A methionine on a loop of the target, in the company of a tyrosine and a phenylalanine, gives this site its character. The target is an ACT domain-containing protein from Eubacteriales, possibly just one domain of it, and the binder is a helical minibinder of 67 residues. Every structure and outcome here comes from computation, and none has been measured in an experiment.

Target sequence: MFITQITVYLENNQGTLRSLTKLLAEHNIDMIALSIADTLHFGLARVLVREKDIEPAIAALRENGFMAKTNRVLCVGVQNQPAGLDSVLAIIEDSDISIEYMYSLNYILGSRALLVMRLSSEQMTSEQIAEMLDSKGVTLINQTEINRL

Starting binder: DTEEIALEELMEFFMDIDPDEFEEIIKKSKKNKGFLKRLAEVALEYAKRQNDEEVAEIARELLERIQ

Co-folded model of the target and the binder:
């Protein structure tokens, strides 16, 4: 039910993001998605790659002095129609689940728009959240499907 | 909360990282060395606030190695 995301910690200065993208390009690693967030102490690059590229990307990043790790996230397929995202958000809201962050992929799969979500709940584990969403008919995109984009 | 999640993931990194592997990252990061020390300092401070003595000790040890 989960896919693997790479998180890279960035200093908040000019040129750091370009260093990241240049390194991945030099290693012929295609980014399926890139999302940038800033916190009080550091920046975050959230990078999605195909499974075959996860270990090479982590190795290349660490060999070049980037602190990088993997983490699990959900990828949701929403109907590519006006109410598609809202119907998923309604289920999430009704279940008392917080969206910690979300970003879209620039891909359509089976007429669905794709969104990565990090979800949390005071009552449910990440696994329980995924199982609940699946049981309510939310389309969850797995790692094999991500690999074929 | 994006900030809290980011700090928790940072603590997870330090909990899971091999100290020798982190030291290699530091050696490879001539221009990022100060930033990596700052990340360990942030993790240490957050670990103290969460009363996570295991992460705090790991962060202290790593900071001593990179001085």
């Amino acid at each position: 039910m989960f896919i693997t995301q790479i998180t890279v910690y960035l200093e908040n200065n000019q040129g750091t993001l370009r260093s990241l993208t240049k390194l991945l390009a030099e290693h012929n690693i295609d980014m399926i998605a890139l999302s940038i967030a800033d916190t009080l102490h550091f920046g975050l690059a959230r990078v999605l790659v195909r499974e075959k590229d996860i270990e090479p990307a982590i190795a290349a990043l660490r060999e070049n002095g980037f602190m990088a790790k993997t983490n699990r996230v959900l990828c949701v397929g929403v109907q590519n129609q006006p109410a598609g995202l809202d119907s998923v958000l309604a289920i999430i809201e009704d279940s008392d689940i917080s969206i910690e962050y979300m970003y879209s992929l620039n891909y359509i799969l089976g007429s669905r728009a794709l969104l990565v979500m990090r979800l949390s709940s005071e009552q449910m584990t990440s696994e329980q959240i995924a199982e609940m969403l699946d049981s309510k008919g939310v389309t969850l995109i797995n790692q094999t499907e991500i690999n074929r984009l | 909360d994006t900030e809290e999640i980011a700090l928790e993931e940072l603590m997870e990194f330090f909990m899971d990282i091999d100290p020798d592997e982190f030291e290699e990252i530091i050696k490879k990061s001539k221009k990022n060395k100060g930033f990596l020390k700052r990340l360990a300092e942030v993790a240490l401070e957050y670990a103290k606030r969460q009363n996570d003595e295991e992460v705090a000790e790991i962060a202290r040890e790593l900071l001593e190695r990179i001085q």

That methionine is target Met67, and its aromatic companions are Tyr9 and Phe42. At the start, the binder's first and third helices cover this patch, while its second helix lies along the target from Arg62 to Gly65. Each trial makes one or more replacements in the incumbent, meaning the best binder so far, and is judged against it.

## Trial 1: L39M

The L39M variant's engagement with the target is predicted to intensify. Binder Leu39, in the third helix, rests against target Tyr9, Phe42 and Met67, and methionine keeps the same partners. Binder Phe22 also comes into contact with target Met67. Methionine is unbranched and more flexible than leucine, so it may settle more comfortably into this hydrophobic patch. L39M is carried forward.

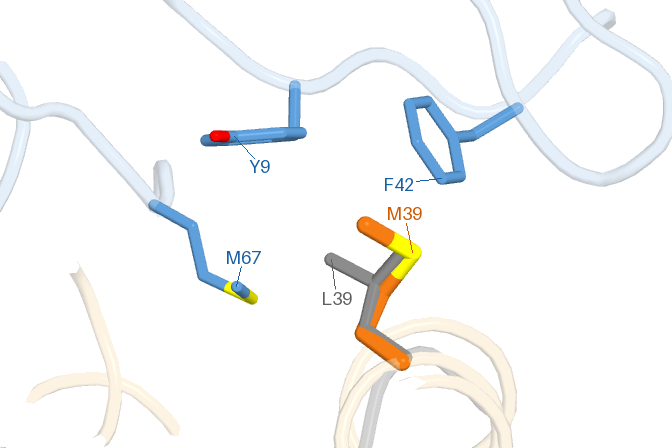
Binder replacement L39M, with the old side chain in gray, the new one in orange, and target Tyr9, Phe42 and Met67 in blue. Here and below, any dashes link polar atoms that lie close in one sampled model; the discussion ignores those that don't recur across predictions.

## Trial 2: A6L, E9Q and I25M

With A6L, E9Q and I25M together, binding holds steady, per the model. In the first helix, binder Ala6 touches only target Phe42, whereas leucine also reaches Ala37, Asp38, Thr39 and Leu44. Binder Gln9 gives up the glutamate's salt bridge to target Arg118 and hydrogen bonds to Arg46. In the second helix, binder Met25 keeps target Arg62 but trades Gly65 for Met67. Gains and losses may cancel, or each may matter little. The incumbent stays.

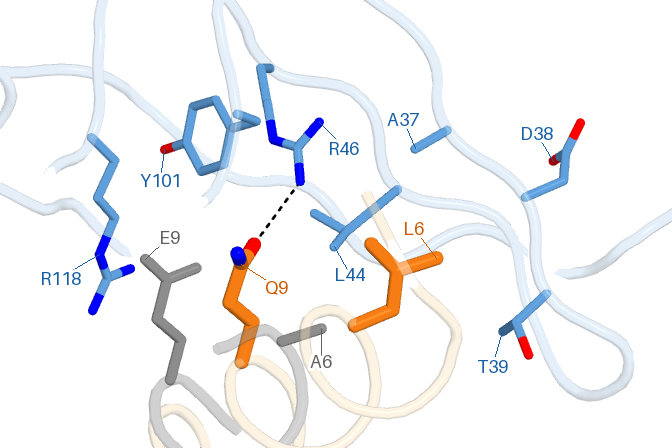
Binder replacements E9Q and A6L, with target residues including Thr39, Leu44, Arg46 and Arg118.

## Trial 3: L10I

Set against the incumbent, the L10I variant is far inferior in predicted binding. Binder Leu10, in the first helix, lies against target Tyr9 and Phe42 and makes a backbone hydrogen bond to Tyr9. Isoleucine does all of this too. Nearby, binder Glu9 loses a hydrogen bond to target Asn71, and binder Glu12 gains a salt bridge to target Arg118.

These contacts do not explain so large a drop. Isoleucine branches right beside the backbone, which may suit both the helix and the aromatic surface less well. Leucine is retained.

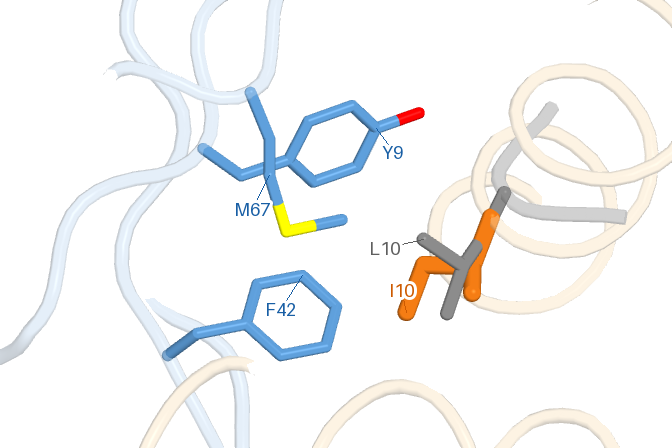
Binder replacement L10I beside target Tyr9, Phe42 and Met67.

## Trial 4: E24T

The model classes E24T as affinity-enhancing. Binder Glu24, in the second helix, has no lasting contact with the target, but threonine rests on target Glu63. Binder Ile17 now reaches target Arg62, and binder Ile25 adds target Phe66 and Met67, although binder Phe22 leaves that methionine. A reasonable inference is that removing a negative charge near a target glutamate lets this helix sit more favorably. E24T joins the incumbent.

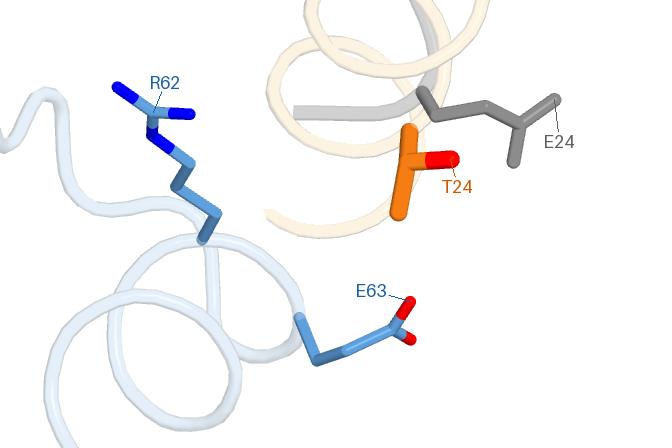
Binder replacement E24T with target Arg62 and Glu63.

## Trial 5: K28H

As a result of K28H, the binder gains predicted affinity. Lysine and histidine at this second-helix position both lie against target Glu63 and Asn64. Changes appear elsewhere: binder Glu9 moves its salt bridge from target Arg118 to Arg46, binder Glu12 takes over target Arg118, and binder Ile17 and Ile25 lose some packing. The local contacts leave the gain unexplained, though a compact ring may cost less to hold still than a long lysine. K28H is kept.

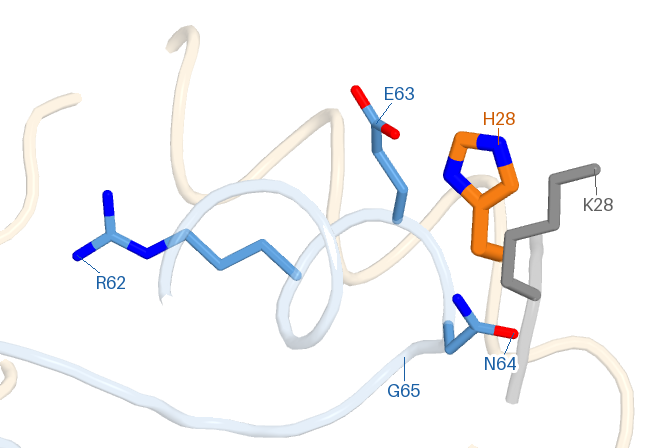
Binder replacement K28H with target Arg62, Glu63, Asn64 and Gly65.

## Trial 6: K30E

The K30E variant's engagement is expected to remain steady. Neither lysine nor glutamate at binder position 30, in the third helix, makes a persistent contact with the target. That is presumably why even a charge reversal passes unnoticed. The incumbent is unchanged.

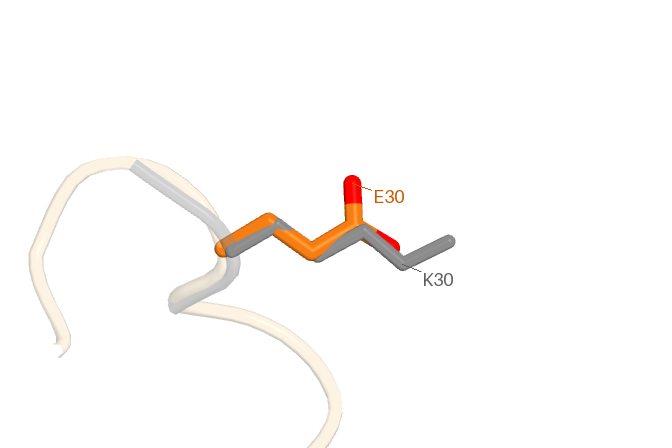
Binder replacement K30E, with no target residue near enough to be drawn.

## Trial 7: I5L, L10F and F13Y

With I5L, L10F and F13Y, all in the first helix, modelled binding drops sharply. Binder Leu5 still touches target Glu100, and binder Tyr13 keeps the phenylalanine's contacts with target Tyr9, Met67, Ala68 and Lys69. Binder Phe10 adds target Met67 to Tyr9 and Phe42. Meanwhile, binder Glu9 loses its backbone hydrogen bond to target Tyr9 and swaps target Arg46 for Arg118.

The larger ring at position 10 may crowd the patch, which would fit the shape sensitivity seen with L10I. The new hydroxyl at position 13 could also be costly to bury, so no single replacement can be blamed. None is kept.

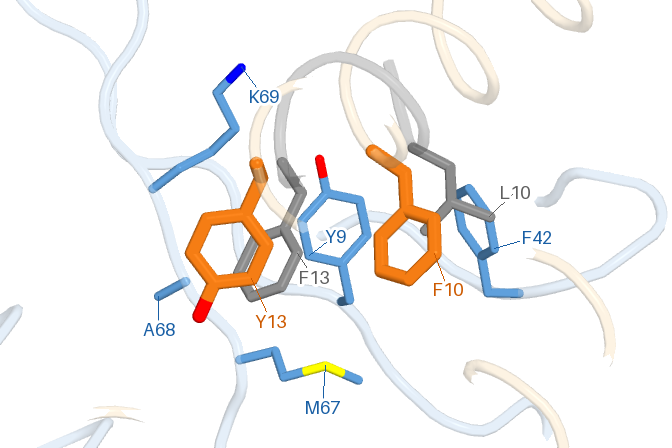
Binder replacements F13Y and L10F with target Tyr9, Phe42, Met67, Ala68 and Lys69.

## Trial 8: S29V

Compared with the incumbent, the S29V variant has inferior computed binding. Binder Ser29, in the loop after the second helix, hydrogen bonds to the backbone of target Gly65. Valine has no hydroxyl and holds no stable contact there. Binder Asn32 picks up a bond to the same glycine, but binder Phe14 leaves target Met67, and binder Thr24 leaves target Arg62 and Glu63. The small polar serine probably helps seat this part of the binder, and it stays.

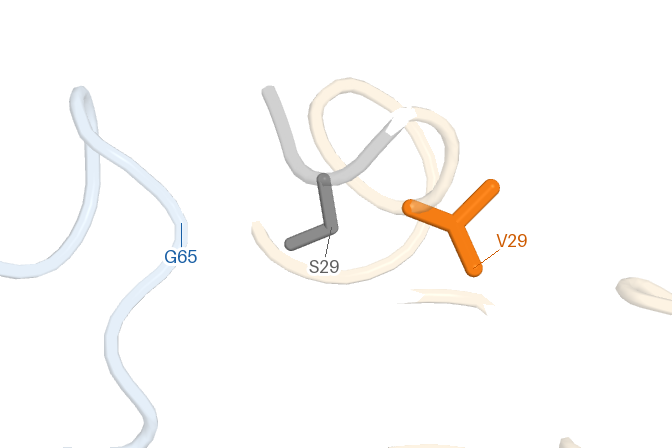
Binder replacement S29V near target Gly65.

## Trial 9: I25P

The prediction for I25P is strongly affinity-reducing. Binder Ile25 spans target Arg62, Gly65 and Phe66, while proline reaches only Gly65. Proline also lacks the amide hydrogen needed within a helix, so the second helix may be destabilized in addition to losing its packing. The incumbent keeps isoleucine.

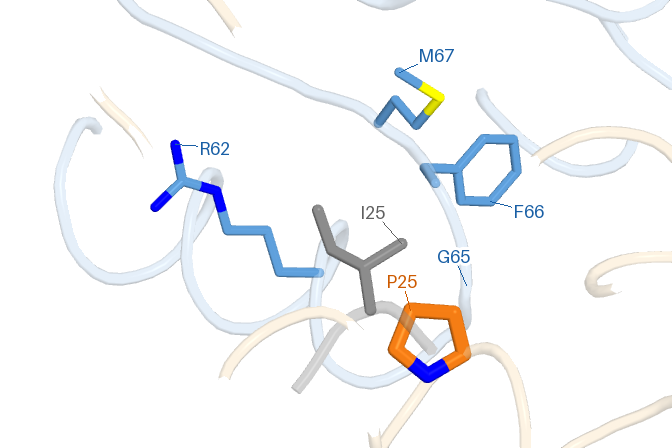
Binder replacement I25P with target Arg62, Gly65, Phe66 and Met67.

## Trial 10: I25P, K48E and E61K

When I25P is combined with K48E and E61K, predicted affinity falls. Binder Pro25 again retains only target Gly65, and binder Glu21 loses its salt bridge to target Arg62. Binder positions 48 and 61, in the third and fourth helices, have no steady target partner before or after.

The penalty is milder than for proline alone. New contacts from binder His28 and Asn32 around target Gly65 might soften it, but any link to the charge swaps is unclear. The incumbent stands.

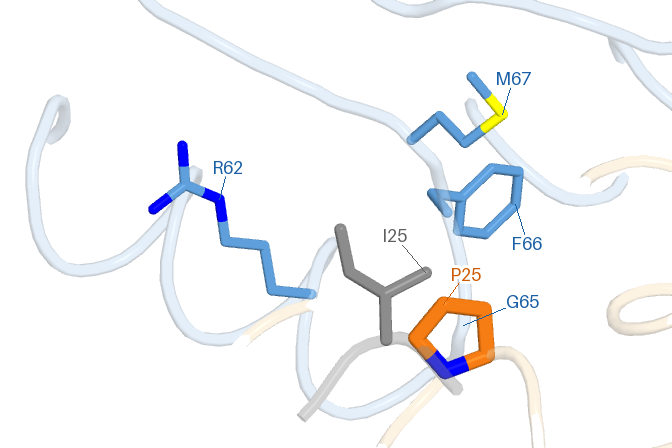
I25P from the combined binder variant, with target Arg62, Gly65, Phe66 and Met67.

## Trial 11: E9L, E12S and F35Y

With E9L, E12S and F35Y, engagement is predicted to fade. Binder Leu9 rests on target Thr7, Lys69 and Asn71 but cannot keep the salt bridge to Arg46. Binder Ser12 loses the bridge to target Arg118 and only grazes Lys69. In the third helix, binder Tyr35 adds hydrogen bonds to the backbone of target Tyr9 and Met67, yet gives up the phenylalanine's contact with target Phe42.

The new hydrogen bonds apparently do not repay the lost charge pairing and aromatic packing, though the individual effects cannot be separated. The set is dropped.

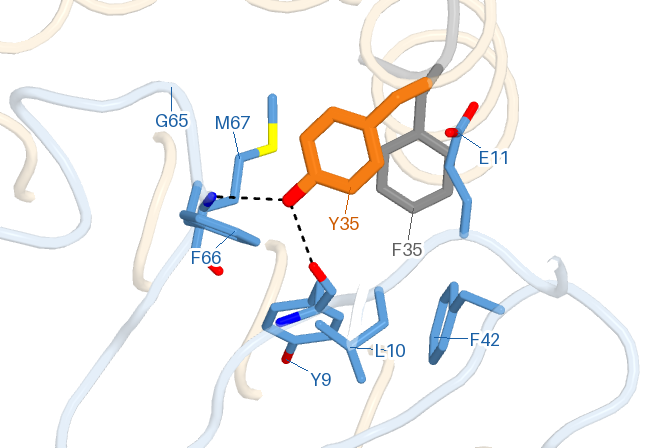
Binder replacement F35Y with target residues including Tyr9, Glu11, Phe42 and Met67.

## Trial 12: E9A

With E9A, binding holds level in the model. Alanine keeps binder Glu9's backbone hydrogen bond to target Tyr9 but loses the contact with target Leu44 and the salt bridge to Arg46. Binder Asp1 pairs with that arginine instead. The glutamate side chain thus looks dispensable, perhaps because another acid can cover for it. The replacement is not adopted.

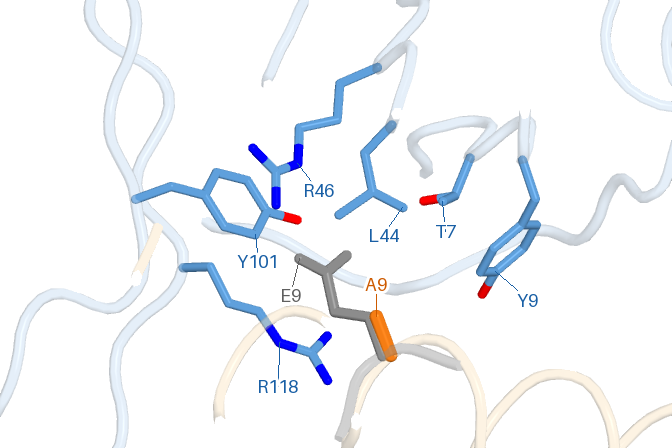
Binder replacement E9A with target residues including Tyr9, Leu44, Arg46 and Arg118.

## Trial 13: L7M

The L7M variant is indistinguishable from the incumbent in predicted binding. Binder Leu7, in the first helix, only brushes target His41, and methionine does no more. The same swap helps at binder position 39, but here there seems to be little surface for a flexible side chain to adapt to. Leucine remains.

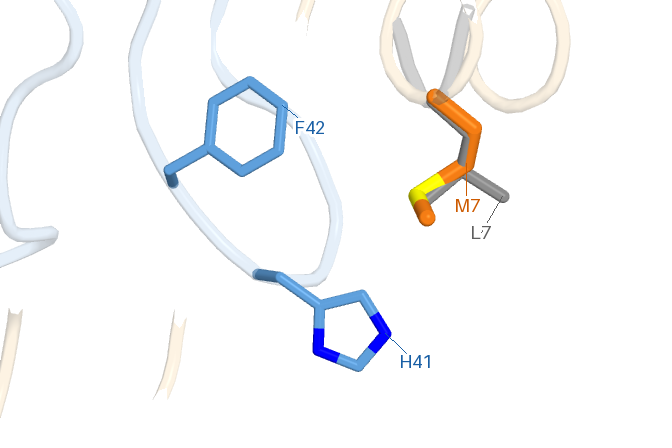
Binder replacement L7M near target His41 and Phe42.

## Trial 14: E21L

E21L is computed to be affinity-neutral. Binder Glu21, in the second helix, lies along target Arg62 and forms a salt bridge with it, and leucine keeps only the packing. Binder Lys27 and His28 gain polar contacts with target Glu63, while binder Phe14, Thr24 and Ile25 lose some packing. The original salt bridge appears either modest in value or readily offset. The incumbent carries on.

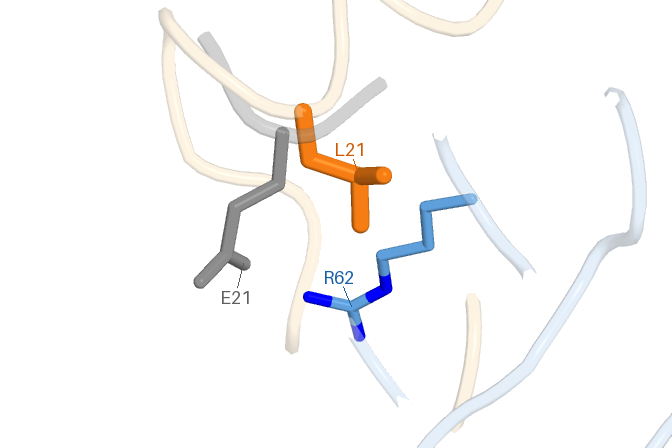
Binder replacement E21L beside target Arg62.

## Trial 15: D1N, E21Y and N32A

D1N, E21Y and N32A together bring a gain in predicted affinity. Binder position 1 has no lasting target contact as either residue. Binder Tyr21 gives up the salt bridge but still lies on target Arg62, and it hydrogen bonds to the backbone of target Phe66 and Ala68. Binder Asp18 now pairs with the arginine. In the third helix, binder Ala32 settles on target Gly65, which asparagine only skims.

Tyrosine offers a long reach and a hydroxyl that leucine lacks, and alanine is small enough to approach a glycine closely. Either could contribute, but the credit belongs to the group. All three are carried forward.

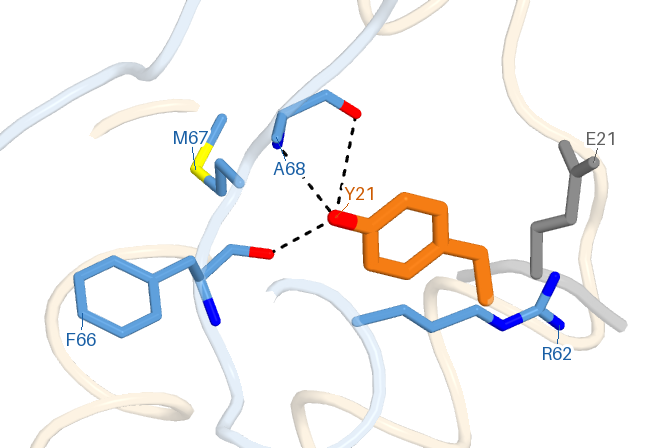
Binder replacement E21Y with target Arg62, Phe66, Met67 and Ala68.

## Trial 16: I5N

The I5N variant's modelled engagement remains about the same. Binder Ile5, early in the first helix, leans on target Glu100, which asparagine hardly reaches. A hydrophobic contact with a charged side chain at the edge of the site is probably worth little. The incumbent is retained.

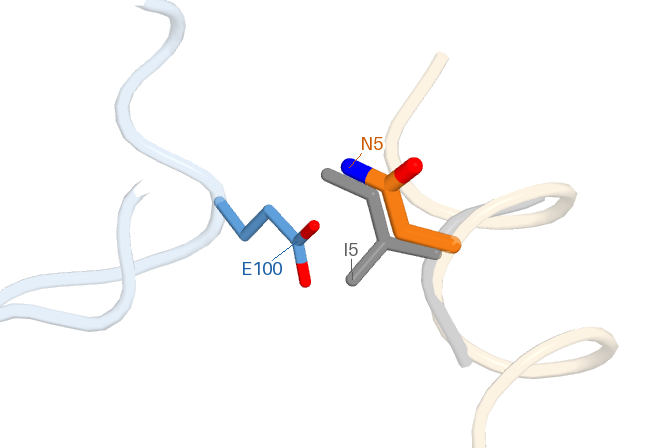
Binder replacement I5N near target Glu100.

## The resulting design

The best design overall comes from trial 15 and carries D1N, E21Y, E24T, K28H, N32A and L39M. Its predicted binding is far better than the starting binder's, and its interface is modelled with confidence.

Final binder: NTEEIALEELMEFFMDIDPDYFETIIKHSKKAKGFLKRMAEVALEYAKRQNDEEVAEIARELLERIQ

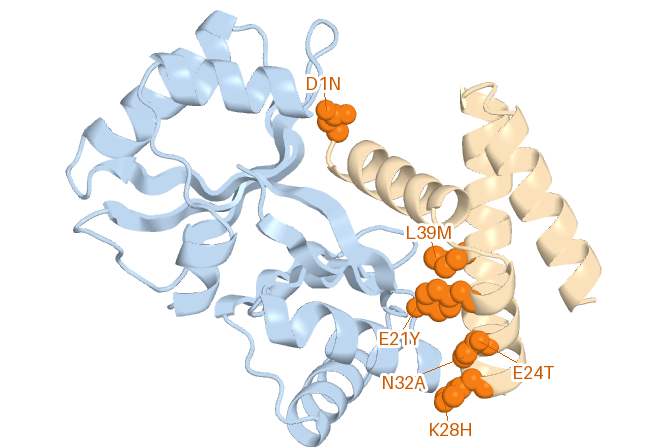
The whole final complex, with the target in pale blue, the binder in pale orange, and side chains that differ from the start as orange spheres.

At the center, the predictions favor closely fitted hydrophobic side chains over target Tyr9, Phe42 and Met67, supplied by binder Leu10, Phe13, Phe14, Phe35, Leu36 and Met39. Single replacements support leucine over isoleucine at position 10 and methionine over leucine at 39. The case for the others rests mainly on their contacts.

Along target Arg62 to Ala68, they favor a binder with neutral threonine at 24, a helix-compatible hydrophobic residue at 25, histidine at 28 and serine at 29. Tyrosine at 21 and alanine at 32 are supported as part of a group. Acidic binder residues pair with target Arg46, Arg62, Lys69 and Arg118 around the rim, although an individual salt bridge can be expendable.

In the binder, the predictions argue against isoleucine at 10, proline at 25 and valine at 29. They also disfavor the combinations that enlarge positions 10 and 13 together or strip the acids from 9 and 12 while placing tyrosine at 35. The single replacements at peripheral positions 5, 7 and 30 offer no predicted gain.